The target was the N-terminal domain of an antirepressor protein, Ant, and the binder was a 64-residue minibinder. The structures and the effects on binding described here are all computed; treat them as a structure prediction model's reasonable guesses, not as measurements.

Target sequence: MSNQVITVNEKEISIQSYYNEKFVAIKPICEAIGVDYDNQIEKINSDEILSQLTPLRGATGADGKTYKMRVISLRYVFGWLFTINPNKVKPEIKQDVINYKKECYDALFDTFTKRTSILKEKTKLQLEIEALEKELEEDTRVQKIKELKSSVKNASQRLNSLDKNVVDEQLDLFKKE

Starting binder sequence: SISEDELLNKMIEYLEKYKNGEMSKKDFKEGIAYLRENADEDDFIEGFMFLKMLYYMGKDVKLQ

The starting binder was modelled with three elements against the target. Helix 1 lay near the target's strands: the binder's D5 paired its charge with the target's K22, L8 rested on Q4, I15 and K22, and I12 covered I6. Helix 3 supplied the broadest surface. Its F50 sat among the target's I6, I15, V24 and L74, M49 lay against F78, and Y56 and M57 reached the area around Y100. Finally, the chain's tail ran beside a target strand, where the backbones of K62 and Q64 hydrogen-bonded to the backbones of T7 and V5. Just before it, K59 and D60 made backbone hydrogen bonds to the target's N9. In each round, mutations were made on the running best, which was replaced only if the new version was predicted to bind better.

The first round tested K59I + D60Y, in the loop after helix 3. The pair was predicted to be strongly deleterious, so the starting design remained the running best. Before the change, K59 formed a salt bridge with the target's D96, and both residues made backbone hydrogen bonds to the target's N9. The variant had no reliably predicted placement, so its new contacts cannot be read. One plausible cost is the loss of lysine's positive charge opposite D96.

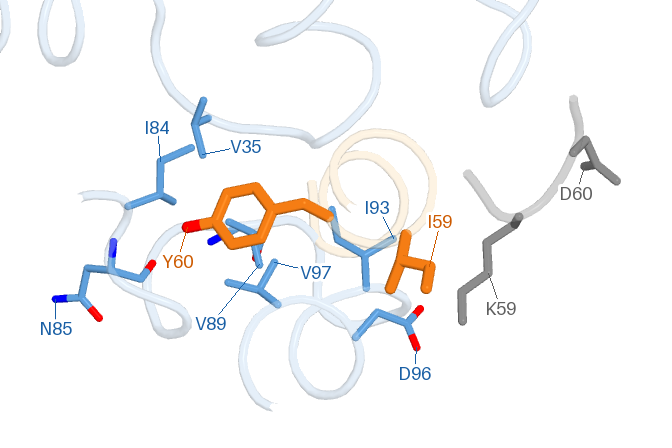
K59I and D60Y, with the old side chains in gray, the new ones in orange and the target's V35, I84, N85, V89, I93, D96 and V97 in blue; the variant is laid onto the earlier design's pose. The close-ups each come from a single predicted structure, whose polar contacts are dashed; the description keeps to bonds found in a majority of the models.

Next came E46Y + L63I, one mutation on helix 3 and one in the tail strand. This version came out behind in the prediction and was not kept. In the running best, the side chain of E46 hydrogen-bonded to the backbone of the target's K22 and lay against L74, while L63 only grazed V5 and I6. Here too the model gave no dependable placement for the variant, so the contacts do not explain the result.

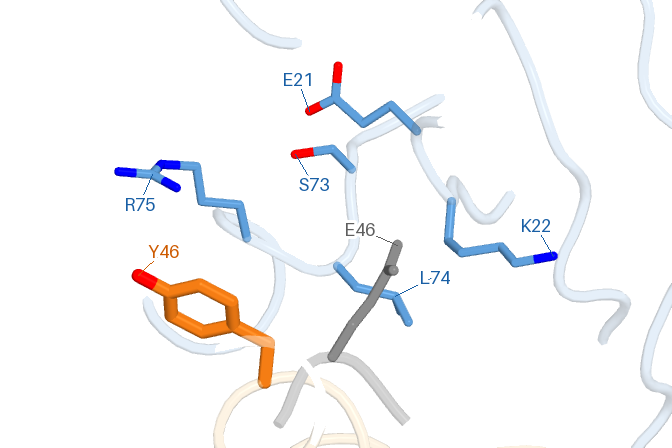
E46Y, with the target's E21, K22, S73, L74 and R75.

The round after that combined K52L on helix 3 with Q64H at the end of the chain. It was predicted to be beneficial, and both mutations entered the running best. K52 had rested on the target's Y100; L52 made only marginal contact with Y100 and E103. H64 kept the backbone pairing with V5 and the hydrogen bond to T7, and added contact with I6. Elsewhere, E46 lost its hydrogen bond to the backbone of K22. The extra nonpolar contact from histidine's ring may have helped, but the two mutations were not separated.

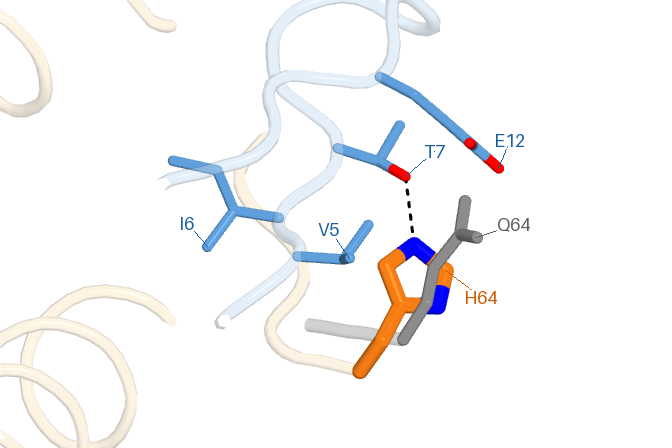
Q64H, with the target's V5, I6, T7 and E12.

L8I + L52A followed, touching helix 1 and helix 3. Behind in the prediction, the pair was dropped. I8 still lay against the target's Q4 and K22 but no longer reached I15. A52 kept only a slight touch on Y100 and lost E103. K59's side chain gained a hydrogen bond to the backbone of the target's E92, which did not rescue the design. Alanine is much smaller than leucine, so lost coverage at position 52 is a reasonable inference, though L8I may share the blame.

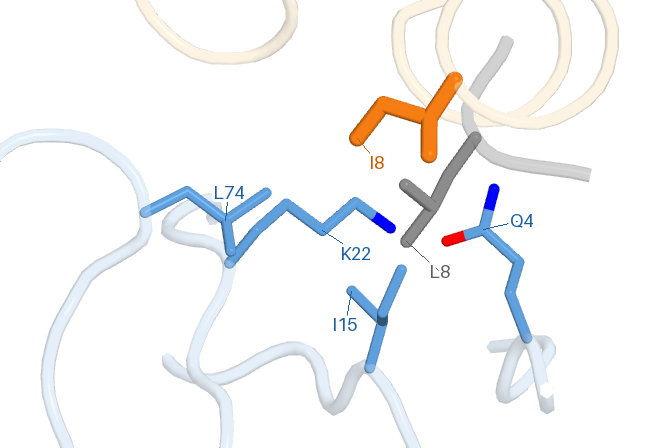
L8I, with the target's Q4, I15, K22 and L74.

Two helix 3 residues changed in the next round, E46I + M57F. The prediction put this version ahead, and both mutations were carried forward. I46 touched the same target residues as E46 had, L74 and R75. F57 kept its backbone hydrogen bond to the target's N9 and its contacts with I33, V97 and Y100, and added D96. Nearby, F48 now reached A107 and M49 reached C104, while R36 came close to the like-charged K114. A large nonpolar ring seems well matched to the mostly nonpolar surroundings of position 57, but the gain belongs to the pair.

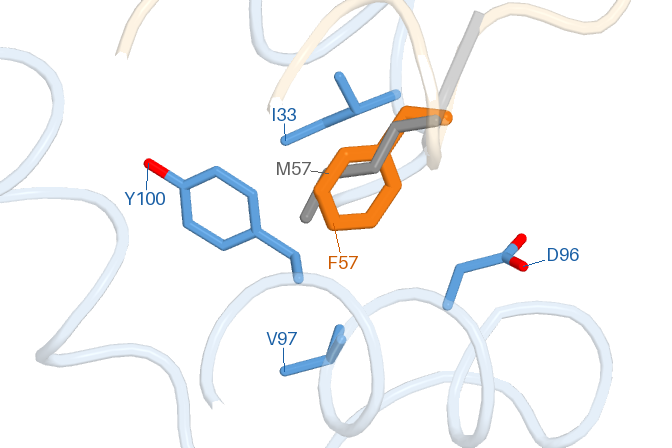
M57F, with the target's I33, D96, V97 and Y100.

The next pair was F57Y + D60E, and it was predicted to be strongly deleterious. The running best stood. Y57 held on to the backbone hydrogen bond with N9 and its contacts with I33 and V97, but exchanged D96 and Y100 for L81 and I93; its side chain also hydrogen-bonded to the backbone of L81. E60 kept the backbone bonds to N9 while bringing its negative charge close to the target's E10. Y56 gained D96, but F48 lost A107 and M49 lost C104; R36 no longer sat near K114. Repulsion between E60 and E10 is one likely contributor.

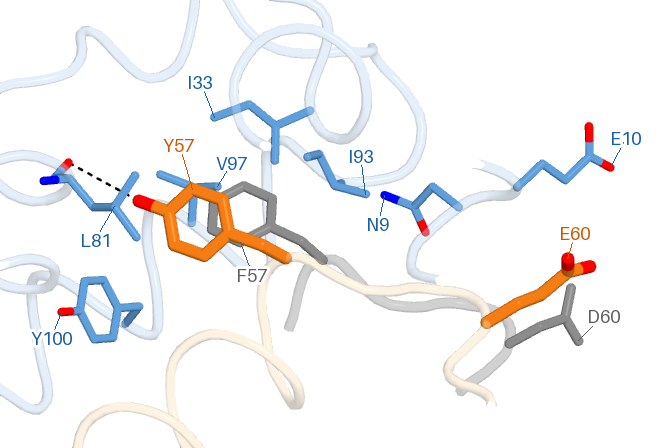
F57Y and D60E, with the target's N9, E10, I33, L81, I93, V97 and Y100.

D5T + I46E was then tried, on helices 1 and 3. It came out behind in the prediction and was set aside. D5 had made a backbone hydrogen bond to the target's Q4 and a salt bridge with K22; T5 kept only a hydrogen bond to K22. E46 still touched L74 and R75, and its side chain gained a hydrogen bond to the backbone of R75. Losing the charge pair with K22 probably hurt, although the return of glutamate at 46 could also have mattered.

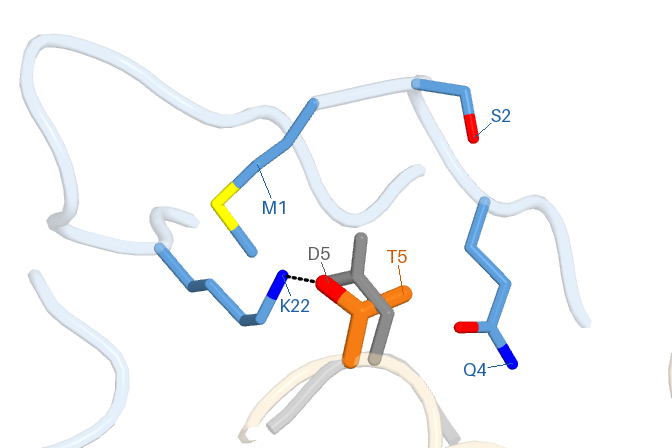
D5T, with the target's M1, S2, Q4 and K22.

With M49L + D60S, the design was predicted to be improved, so both changes joined the running best. L49 rested on the same target residues as M49: F78, C104 and L108. S60 preserved the backbone hydrogen bonds to N9, and its side chain added one to the backbone of that same residue. This added bond is the clearest candidate for the gain, but leucine's part cannot be excluded.

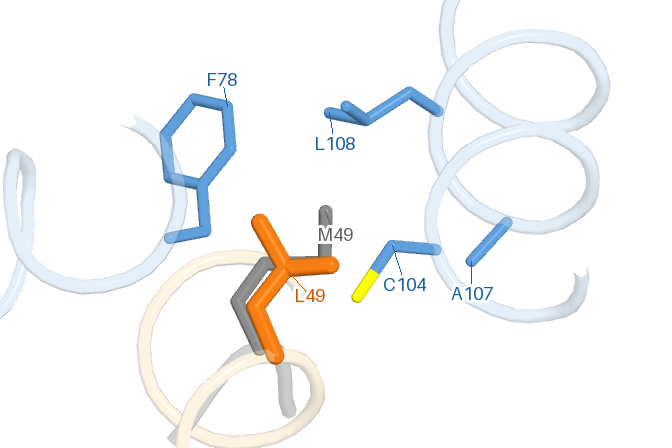
M49L, with the target's F78, C104, A107 and L108.

L52V + K62S was the following combination. The prediction judged it strongly deleterious, and neither mutation was kept. By now L52 lay firmly against the target's Y100, E103 and C104; V52 retained only Y100. S62 kept the backbone pairing with T7. Further away, E41 lost its salt bridge with R115, and I45 and F48 both lost A107, while F57 gained L81 and H64 gained E12. Valine's smaller side chain may cover too little of this surface.

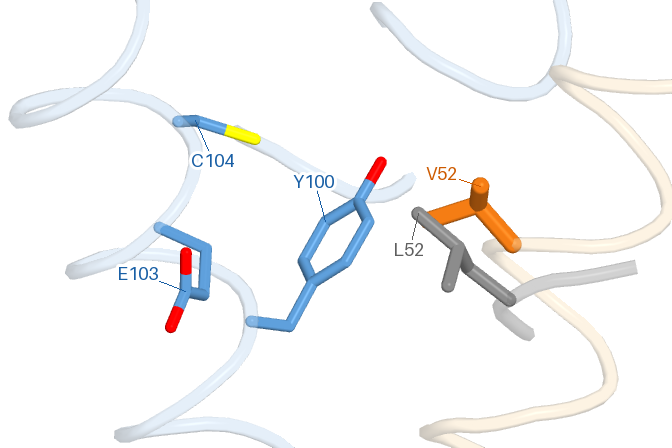
L52V, with the target's Y100, E103 and C104.

Neighboring residues on helix 3 were altered in F48I + L49F. This was predicted to be far worse than the running best, which stayed in place. F48 had covered the target's A107; I48 merely brushed F78. F49 left C104 and L108 and settled among I13, I15, V24, I29, L74, V77 and F78. The whole binder shifted. D42 now touched K22, I45 touched L74 and I46 touched I15, but on helix 1 E4 and D5 lost K22, and L8 lost I15. Phenylalanine is bulkier than leucine and may not have fitted the original site, though F48I could have contributed to the shift.

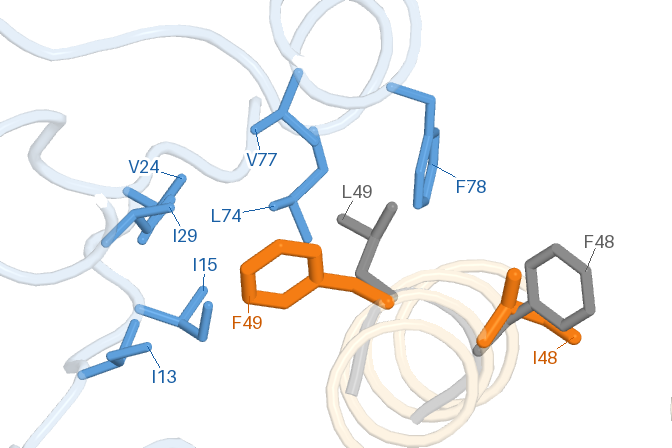
L49F and F48I, with the target's I13, I15, V24, I29, L74, V77 and F78; the old binder is laid onto the new pose.

Then F57W + K59N was examined, and it too was predicted to be strongly deleterious, leaving the running best unchanged. Both residues kept their backbone hydrogen bonds to N9. W57 still touched I33, V97 and Y100, lost D96, and extended to L81 and I84. Y56 gained D96, yet E41 lost R115, and I45 and F48 lost A107. Tryptophan is larger than phenylalanine, and that extra bulk may have disturbed the fit; the effect of K59N remains unseparated.

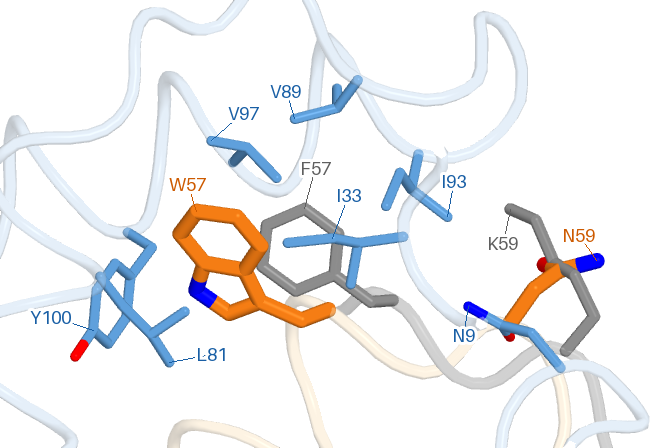
F57W and K59N, with the target's N9, I33, L81, V89, I93, V97 and Y100.

N9L + K62Q came next, and was predicted to be neutral. With no advantage shown, the running best was retained. The binder's L9 still lay against the target's Q4 but lost the hydrogen bond that N9 had made to it. Q62 kept the backbone pairing with T7. M53 gained I29, while L54 lost V8. Since residue 62 works through its backbone, changing its side chain to another polar one may have cost little.

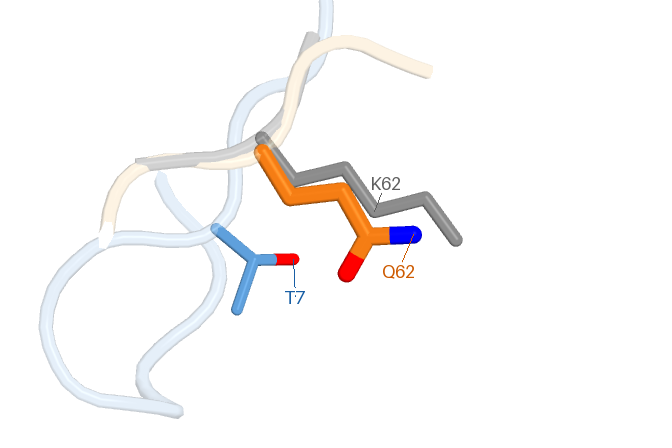
K62Q, with the target's T7.

The next combination, E41K + K62P, was predicted to be strongly deleterious and was rejected. E41 had formed a salt bridge with the target's R115, and K62 had paired its backbone with T7. No trustworthy placement emerged for the variant, so its contacts offer no direct explanation. Putting a positive lysine where glutamate had faced R115 would be expected to replace attraction with repulsion.

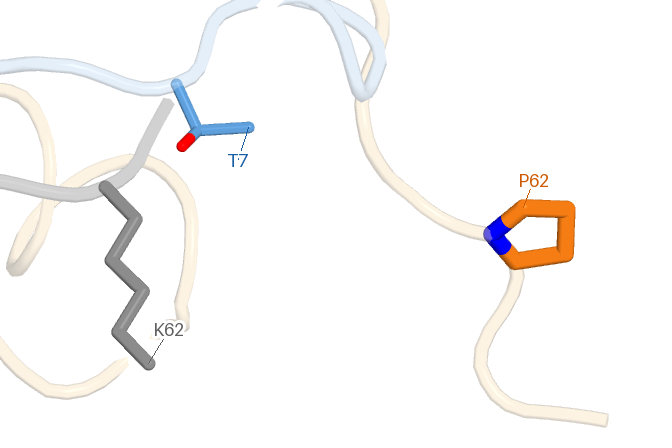
K62P, with the target's T7; the variant is laid onto the earlier design's pose.

I46D + F57N altered two helix 3 positions together. Far behind in the prediction, this pair was not adopted. D46 formed a salt bridge with the target's R75 but lost L74. N57 kept its backbone hydrogen bond to N9 and its contact with I33, while D96, V97 and Y100 were lost. E41 also lost R115, and I45 lost A107. Asparagine is smaller and more polar than phenylalanine, a likely poor match for this largely nonpolar site.

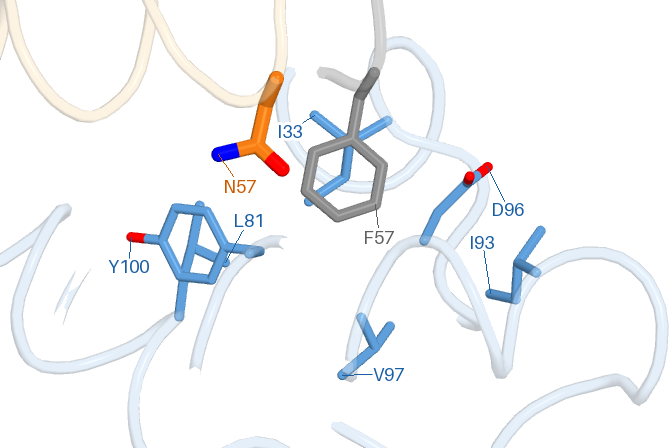
F57N, with the target's I33, L81, I93, D96, V97 and Y100.

The last round tested D42E + L49V, and it came out behind in the prediction. E42 moved its salt bridge from the target's R115 to R75. V49 held F78 and C104 but lost L108, and I45 lost A107. Valine's smaller size may have left part of the L108 surface uncovered, though D42E could also have played a role.

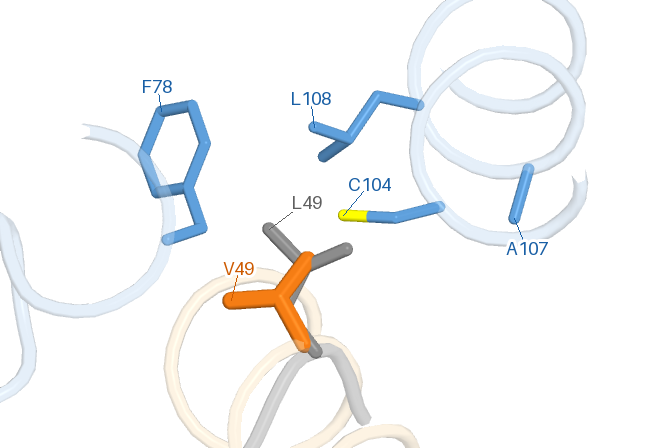
L49V, with the target's F78, C104, A107 and L108.

The overall best was therefore the version from the M49L + D60S round, carrying K52L, Q64H, E46I, M57F, M49L and D60S. It was predicted to bind far better than the starting design.

Final binder sequence: SISEDELLNKMIEYLEKYKNGEMSKKDFKEGIAYLRENADEDDFIIGFLFLLMLYYFGKSVKLH

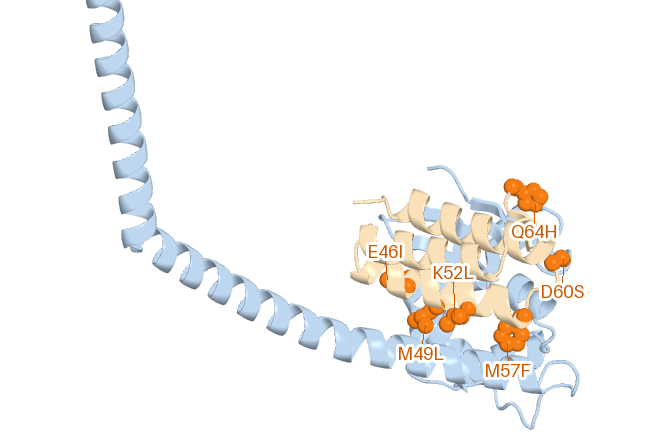
The whole final complex, with the target in pale blue, the binder in pale orange and the side chains that differ from the start as orange spheres.

What does this target want from a binder? The predictions favor a helix 3 with a well-fitted nonpolar face. At position 57, phenylalanine suits the area around the target's I33, V97 and Y100; tyrosine, tryptophan and asparagine all appeared in losing pairs. At 49, leucine matches F78, C104 and L108, while larger phenylalanine and smaller valine fared worse in combination. At 52, leucine was favored over alanine and valine. Isoleucine at 46 beside L74 and R75 belonged to a winning pair, whereas tyrosine, glutamate and aspartate there did not. F50 and Y56 also make broad contacts, but were never varied.

Around that face, the predictions favor negative charges opposite positive ones: D5 near the target's K22, and E41 and D42 near R115. The tail should keep its backbone pairing with the target's strand, with histidine at 64 a promising end. Glutamine at 62 was tolerated, but proline there is a risk. In the loop, serine at 60 is favored, while a negative charge reaching toward E10 is best avoided, and K59 is safest left alone. Because every round changed two residues, these are preferences to test singly, not settled rules.